Scientist: The target is a helicase associated domain-containing protein from Streptomycetaceae, possibly a single domain of it: MAAKQAAEAEPAVSRVNRFAQGLAALAAFVEQHGHPRVPRPHKQPLETVEVGPGGEDVASVSHFALGTWLNNQKSRRAKLTVGQLTQLAEHGVDWA

The starting nanobody, numbered sequentially along its chain, is: EVQLVESGGGLVQPGGSLTLSCAASGSISRFDLMAWYRQAPGKKRELVAGISRRGYTFYMDSVKGRFTISRDNAKNSVYLQMNSLRAEDTAVYYCAAFRLNSVTYEVIEEYWGQGTLVTVSS

A model of the two together, with the target as the first chain:
Amino acid sequence: MAAKQAAEAEPAVSRVNRFAQGLAALAAFVEQHGHPRVPRPHKQPLETVEVGPGGEDVASVSHFALGTWLNNQKSRRAKLTVGQLTQLAEHGVDWA
Amino acid sequence: EVQLVESGGGLVQPGGSLTLSCAASGSISRFDLMAWYRQAPGKKRELVAGISRRGYTFYMDSVKGRFTISRDNAKNSVYLQMNSLRAEDTAVYYCAAFRLNSVTYEVIEEYWGQGTLVTVSS
Repeated sequence: MAAKQAAEAEPAVSRVNRFAQGLAALAAFVEQHGHPRVPRPHKQPLETVEVGPGGEDVASVSHFALGTWLNNQKSRRAKLTVGQLTQLAEHGVDWA
Repeated sequence: EVQLVESGGGLVQPGGSLTLSCAASGSISRFDLMAWYRQAPGKKRELVAGISRRGYTFYMDSVKGRFTISRDNAKNSVYLQMNSLRAEDTAVYYCAAFRLNSVTYEVIEEYWGQGTLVTVSS
């Protein structure tokens, strides 16, 4: 899809944003549910907007494995930066 | 330039309590995160607890429920209340202060104290 056309040209930005994508999914979950207690199997719907064949905006929905992602961040806590820990804590994640 | 000075360390028996204090030479309200780290002999320094400017706290799993971080902006101080102490809590404890980029959350300033020794032994 159109979201991929820049990835190879600027791959560092895409890789830097992988944590940001998880954080966006967490923020969406907390907004929807009022708490950060994400069940491990939970997959969070994420809407992305892409440019279609005619140049129009086309919305699509993907699912982010938020429960698994959060569990992986907990397992890798020692490798998270203090900024990443602070962002998680500001969404109510108390292990961060 | 800010200087951080830890105090309150000492020798305590298992199950005992200590309060660590971190006094800053200037305002701590400008830091996005204040934190306590510890380093046991032969081990890597590890994050124990943090408190954000807005008051959100976080703890490593092994201390959650036993340790409490707090801050007093008027006294430019951060505290670590340590309860139910265990031998594995023996370490030099360091206070740290961080300013973070408001967009990327990368560390742009960091300051560290010299450390205070906590020994938990019978």

Colleague: All structures and binding effects here are inferred by computation, not measured.

Scientist: The first candidate is Y56->E in the binder's CDR2, where the tyrosine rests against target A89 and E90. What happens?

Colleague: It scores about level with the starting design, which remains our template. E56 touches the same residues, and binder D61 gains a salt bridge to target R77. The aromatic ring seems dispensable for this contact.

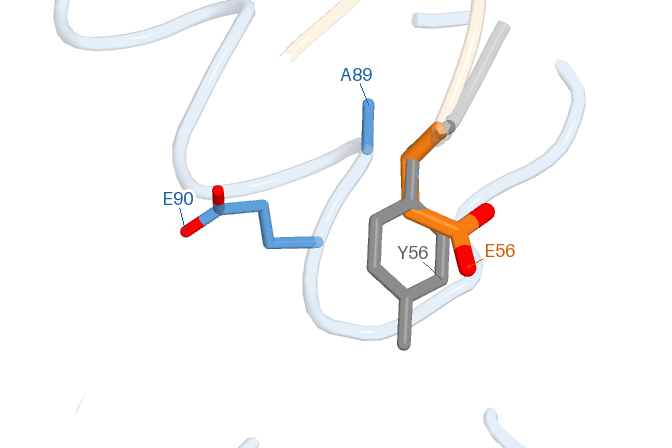
Y56->E beside target A89 and E90, with the old side chain gray, the new one orange and target residues blue. Only one of the repeated predictions is pictured each time, with dashes for its possible hydrogen bonds; the text goes by what most predictions agree on, which may be fewer bonds.

Scientist: What about L33->I + Y59->W? In CDR1, L33 contacts target V82, while Y59 in CDR2 only grazes target R77, D94 and W95.

Colleague: That pair underperforms in silico, and no reliable bound arrangement emerges. Isoleucine's branching near the backbone or tryptophan's bulk might fit poorly, but their effects can't be separated.

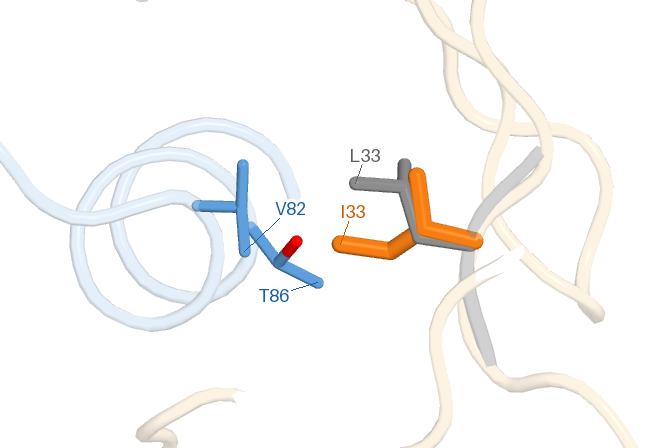
L33->I near target V82 and T86, with the variant overlaid on the template's pose.

Scientist: Next is L33->E + Y105->V. L33 meets target V82, and Y105 in CDR3 lies against target G83 and Q87 and hydrogen-bonds to E90.

Colleague: The predicted effect is strongly negative, with no dependable pose. A charge beside the target's valine could be costly, as could losing tyrosine's reach and hydroxyl.

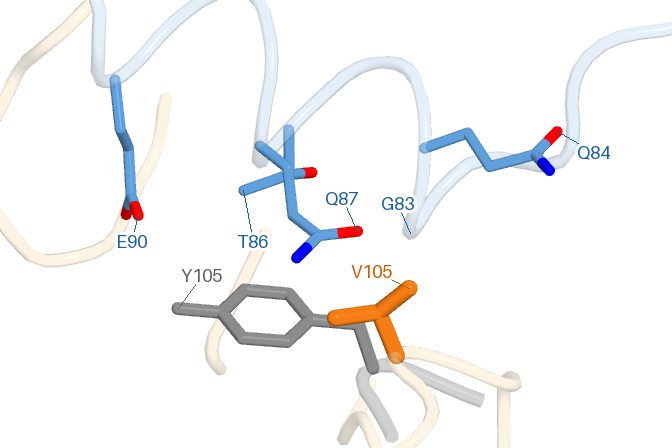
Y105->V overlaid on the template's pose, near target G83, T86, Q87 and E90.

Scientist: And L33->Q alone, replacing that same contact with target V82?

Colleague: It scores far below the template, and the model finds no convincing placement. Here one substitution is responsible. Glutamine is close to leucine in size but polar, so this part of the target's helix probably prefers a hydrophobic partner.

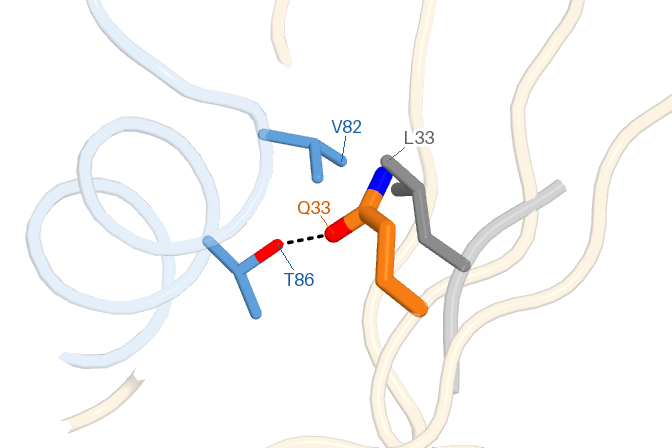
L33->Q beside target V82 and T86.

Scientist: S52->N + Y59->F changes CDR2 residues with only faint contacts, S52 to target T86 and E90, and Y59 to target R77, D94 and W95. How does it fare?

Colleague: By the model, it is much less likely to bind. No clear pose results, and those light contacts don't explain so large a loss.

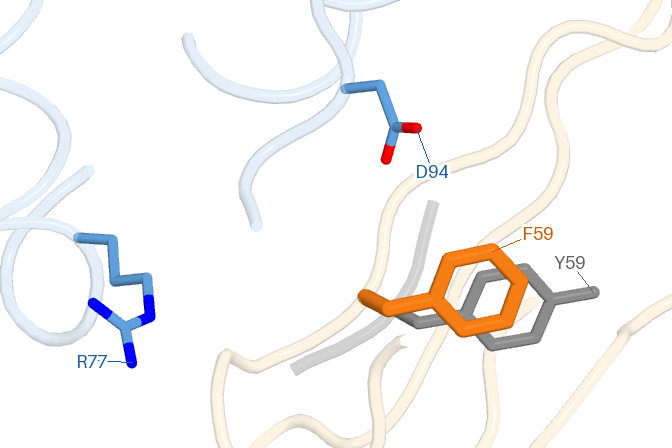
Y59->F with target R77 and D94.

Scientist: Y56->F + F58->Y moves a hydroxyl between CDR2 rings. Y56 touches target A89 and E90, and F58 sits against target L85, A89 and A96.

Colleague: The swap is predicted to destabilize the complex greatly, leaving its geometry uncertain. F58's partners are nonpolar, so an added hydroxyl might be buried without a hydrogen bond, though this pair doesn't isolate that effect.

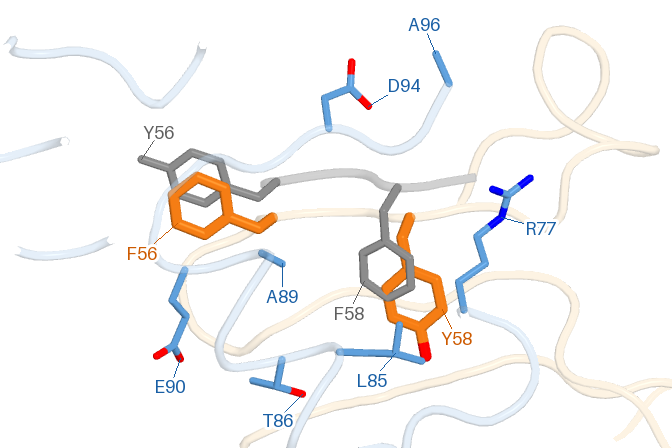
Y56->F + F58->Y among target L85, A89, E90 and A96.

Scientist: How about F58->H + F98->V? F58 covers that same nonpolar patch, and F98 in CDR3 leans on target V82.

Colleague: It underperforms badly in silico, with no trustworthy new contacts to describe. Histidine is more polar than phenylalanine and valine is smaller, so either could leave hydrophobic target surface poorly covered.

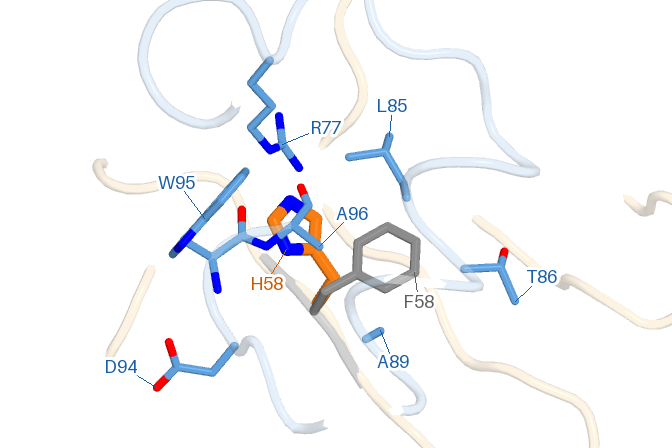
F58->H laid onto the template's pose, near target L85, A89, W95 and A96.

Scientist: Y56->L + Y105->Q replaces tyrosines that both reach target E90. Y56 also meets target A89, and Y105 meets target G83 and Q87.

Colleague: This candidate scores well below the template and has no settled pose. Since position 56 tolerates glutamate, I suspect the loss of the flat Y105 ring, although leucine may contribute.

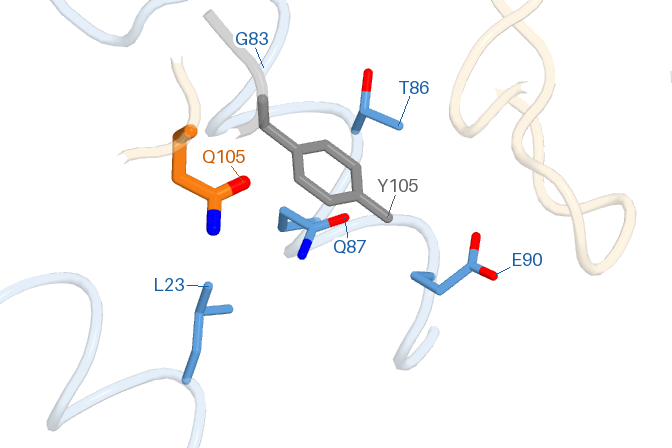
Y105->Q with target G83, T86, Q87 and E90.

Scientist: What does Y59->R + V107->Y do? Y59 brushes target R77, D94 and W95, and V107 in CDR3 just reaches target V82.

Colleague: Its predicted effect is sharply negative, and the binder can't be placed reliably. The arginine might repel target R77, or the tyrosine might crowd target V82, but both are guesses.

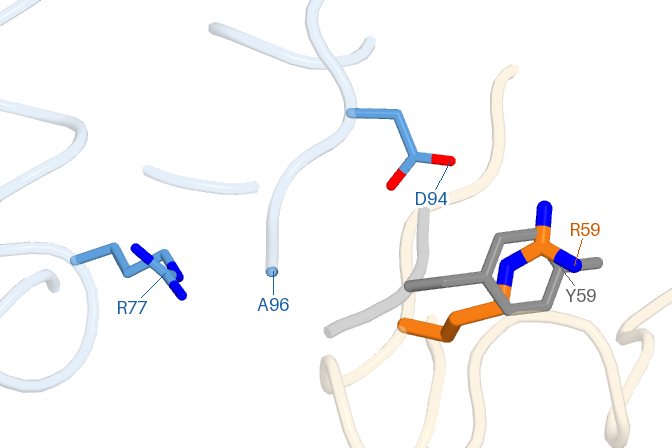
Y59->R near target R77, D94 and A96.

Scientist: Then Y56->F + V107->F, where Y56 contacts target A89 and E90, and V107 skims target V82?

Colleague: Binding is far less likely, by the model, and no credible pose appears. This and the previous candidate both put a ring at binder position 107, which suggests limited room there without proving it.

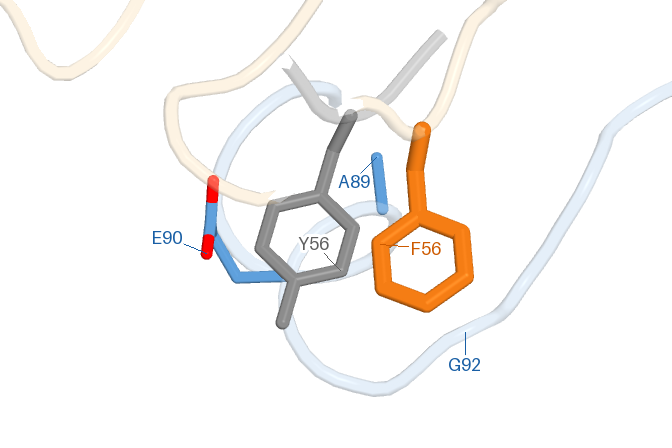
Y56->F beside target A89, E90 and G92.

Scientist: Consider S52->K + F58->V. S52 lies at the edge of target T86 and E90, while F58 presses on target L85, A89 and A96.

Colleague: A large destabilization is predicted, with the binding mode unresolved. Valine may be too short to fill phenylalanine's place, and lysine may be too long for serine's, despite the acidic target residue nearby.

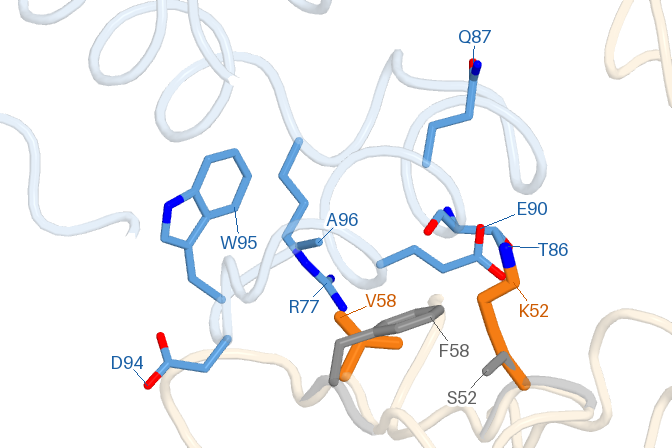
S52->K + F58->V superimposed on the template's pose, with target T86, E90, W95 and A96.

Scientist: Now Y56->N + Y59->H. Again, Y56 rests on target A89 and E90, and Y59 grazes target R77, D94 and W95.

Colleague: This pair outperforms the template in silico and replaces it. N56 keeps the tyrosine's partners, and H59 lightly touches target R77 and D94. Binder M60 gains contact with target R77, while binder F58 loses target A96 and binder F98 loses target V82. Smaller side chains may let CDR2 settle more comfortably, but neither substitution can take the credit alone.

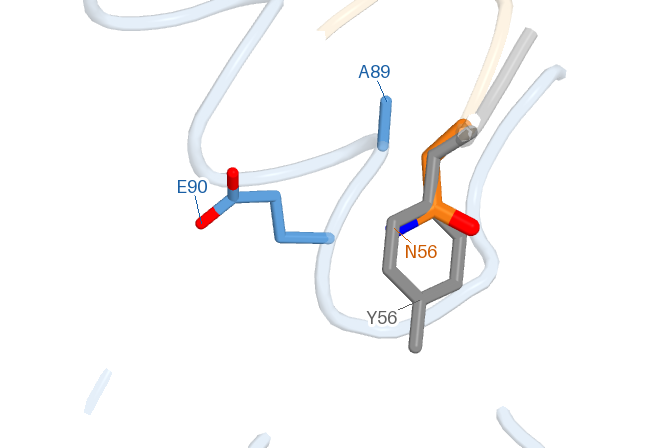
Y56->N next to target A89 and E90.

Scientist: With N56 and H59 carried forward, what does L33->F do to the leucine's contact with target V82?

Colleague: It is predicted to stabilize the complex greatly, and this candidate becomes the template. F33 reaches target L85 as well as V82, and the pose shifts. Binder N56 now hydrogen-bonds to the backbone of target G92 and V93, and the backbone of binder T57 bonds to target D94. The larger hydrophobic ring probably fits the helix better and positions CDR2 along the loop that follows.

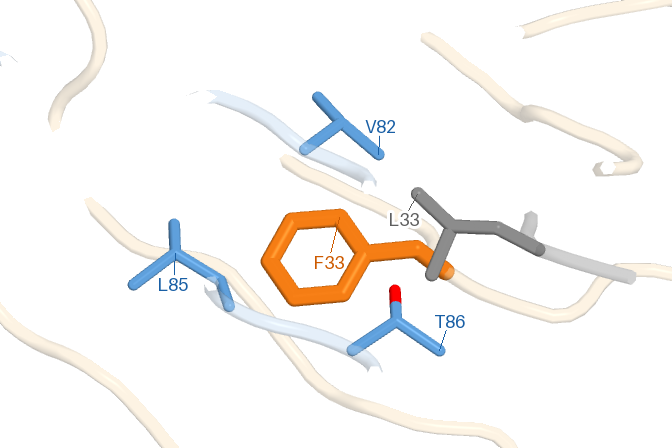
L33->F with target V82, L85 and T86.

Scientist: On that template comes D32->Y + N56->R. D32 in CDR1 hardly reaches target T86, while N56 touches target A89 and makes those backbone bonds.

Colleague: The pair scores far lower. Y32 finds no steady partner, and R56 lies against target A89 and E90 in a shifted pose. Binder F33 trades target L85 for T86, and binder T57 loses its bonds to target D94. New contacts from binder L47 to target V82 and binder S52 to target E90 apparently don't compensate for the disrupted loop pairing.

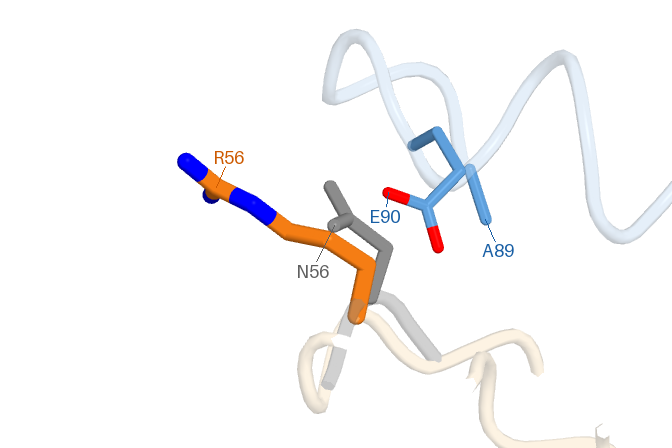
N56->R near target A89 and E90, with the old binder overlaid on the new pose.

Scientist: What of F58->Y + L100->V? F58 now nestles among target L85, A89, V93 and W95, and L100 in CDR3 contacts target V82 and T86.

Colleague: The model makes it much less likely to bind and offers no firm pose. Both candidates containing Y58 fare poorly, consistent with a pocket that disfavors a hydroxyl, though shortening L100 could also matter.

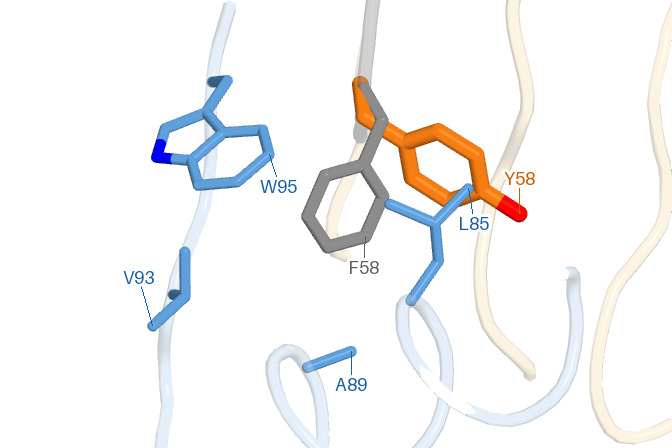
F58->Y placed on the template's pose, among target L85, A89, V93 and W95.

Scientist: Take H59->Y + Y105->F. H59 hydrogen-bonds through its backbone to target R77 and W95, and both touches target A96 and bonds to its backbone. Y105 spans target G83, T86, Q87 and E90, hydrogen-bonding to E90.

Colleague: It underperforms by a wide margin in silico. Y59 keeps the bond to target R77 and still touches A96, but the bonds to W95 and A96 disappear. F105 loses target E90, and binder M60 leaves target R77 and A78. Binder K64 moves from target R77 to A96. The missing hydrogen bonds at either substituted position could explain the drop.

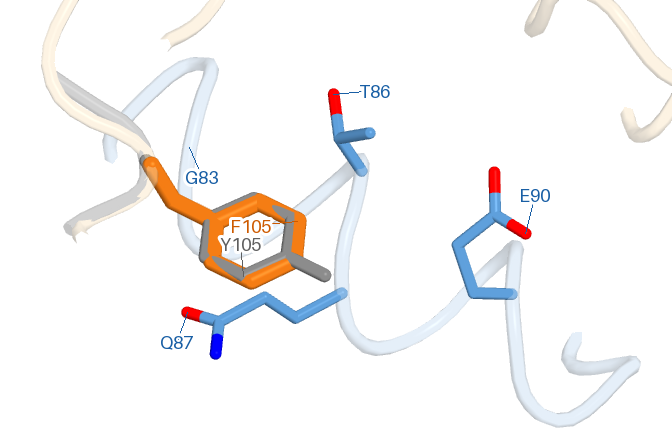
Y105->F against target G83, T86, Q87 and E90.

Scientist: And F33->T + H59->I? F33 covers target V82 and L85, and H59 links to target R77, W95 and A96.

Colleague: The predicted effect is negative. The pose shifts, T33 hydrogen-bonds to target T86, and I59 retains only its backbone bond to target R77. Binder S52 and R54 pick up target E90, but binder N56 and T57 lose bonds to the target's loop. The new polar contacts seem a poor exchange for hydrophobic coverage and loop pairing.

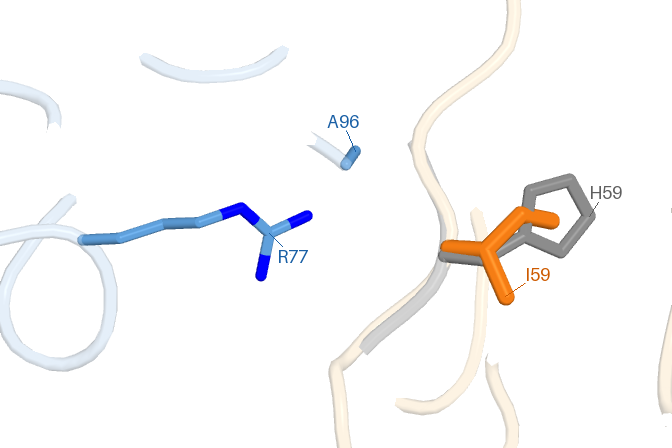
H59->I near target R77 and A96, with the old binder laid onto the new pose.

Scientist: How does R54->W + Y105->S compare? R54 in CDR2 only brushes target E90, whereas Y105 lies along target G83, T86 and Q87 and bonds to E90.

Colleague: It scores far beneath the template, without a well-defined complex. Serine can't span that stretch of helix, which may be the problem, although the bulky tryptophan could share the blame.

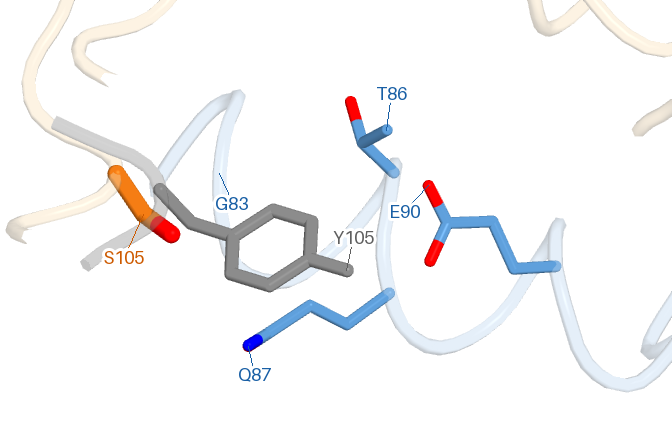
Y105->S alongside target G83, T86, Q87 and E90.

Scientist: What about N56->F alone? The asparagine touches target A89 and hydrogen-bonds to the backbone of target G92 and V93.

Colleague: The predicted effect is roughly neutral, so the template stays. F56 rests against target A89, G92 and D94. Its ring can't make asparagine's hydrogen bonds, but added surface contact may offset them.

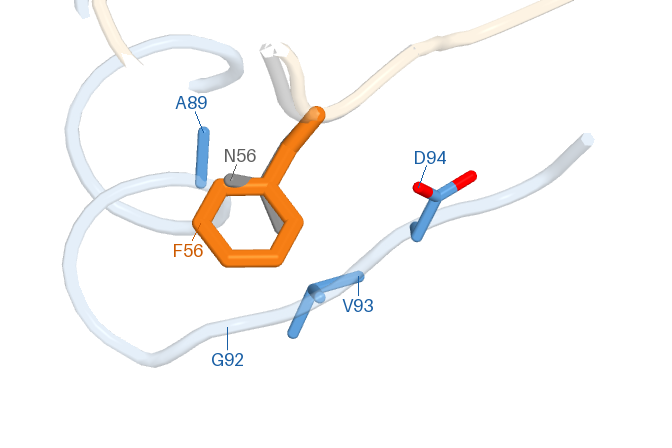
N56->F with target A89, G92, V93 and D94.

Scientist: Which design comes out best overall?

Colleague: The one carrying L33->F + Y56->N + Y59->H, which far outperforms the start in silico and has a confidently predicted interface: EVQLVESGGGLVQPGGSLTLSCAASGSISRFDFMAWYRQAPGKKRELVAGISRRGNTFHMDSVKGRFTISRDNAKNSVYLQMNSLRAEDTAVYYCAAFRLNSVTYEVIEEYWGQGTLVTVSS

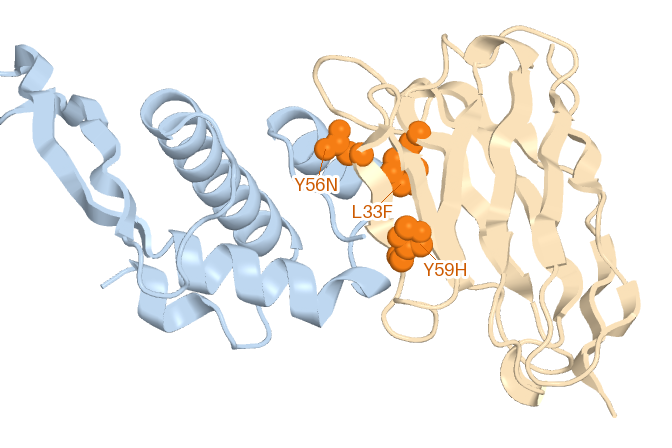
The whole final complex, with the target pale blue, the binder pale orange and side chains that differ from the start as orange spheres.

Scientist: So what does this target want from a binder?

Colleague: The predictions favor hydrophobic coverage of its helix together with hydrogen bonds along the adjoining loop. The clearest evidence is at binder position 33, where phenylalanine against target V82 and L85 does much better than leucine, and glutamine much worse. Binder F58 appears to need a nonpolar ring for the pocket of target L85, A89, V93 and W95, while binder Y105 supplies a ring for the helix and a hydroxyl for target E90. Those two preferences rest on paired substitutions. Binder F98 and L100 add nonpolar cover around target V82.

Along the loop, the predictions favor keeping binder T57 and H59 bonded to target D94, W95 and A96, with framework M60 and D61 meeting target R77. Binder position 56 is more forgiving, since asparagine and phenylalanine score similarly there.

They argue against polar residues at binder position 33 and, less certainly, against replacing F58 or Y105, enlarging S52 or V107, or pulling CDR2 away from the target's loop.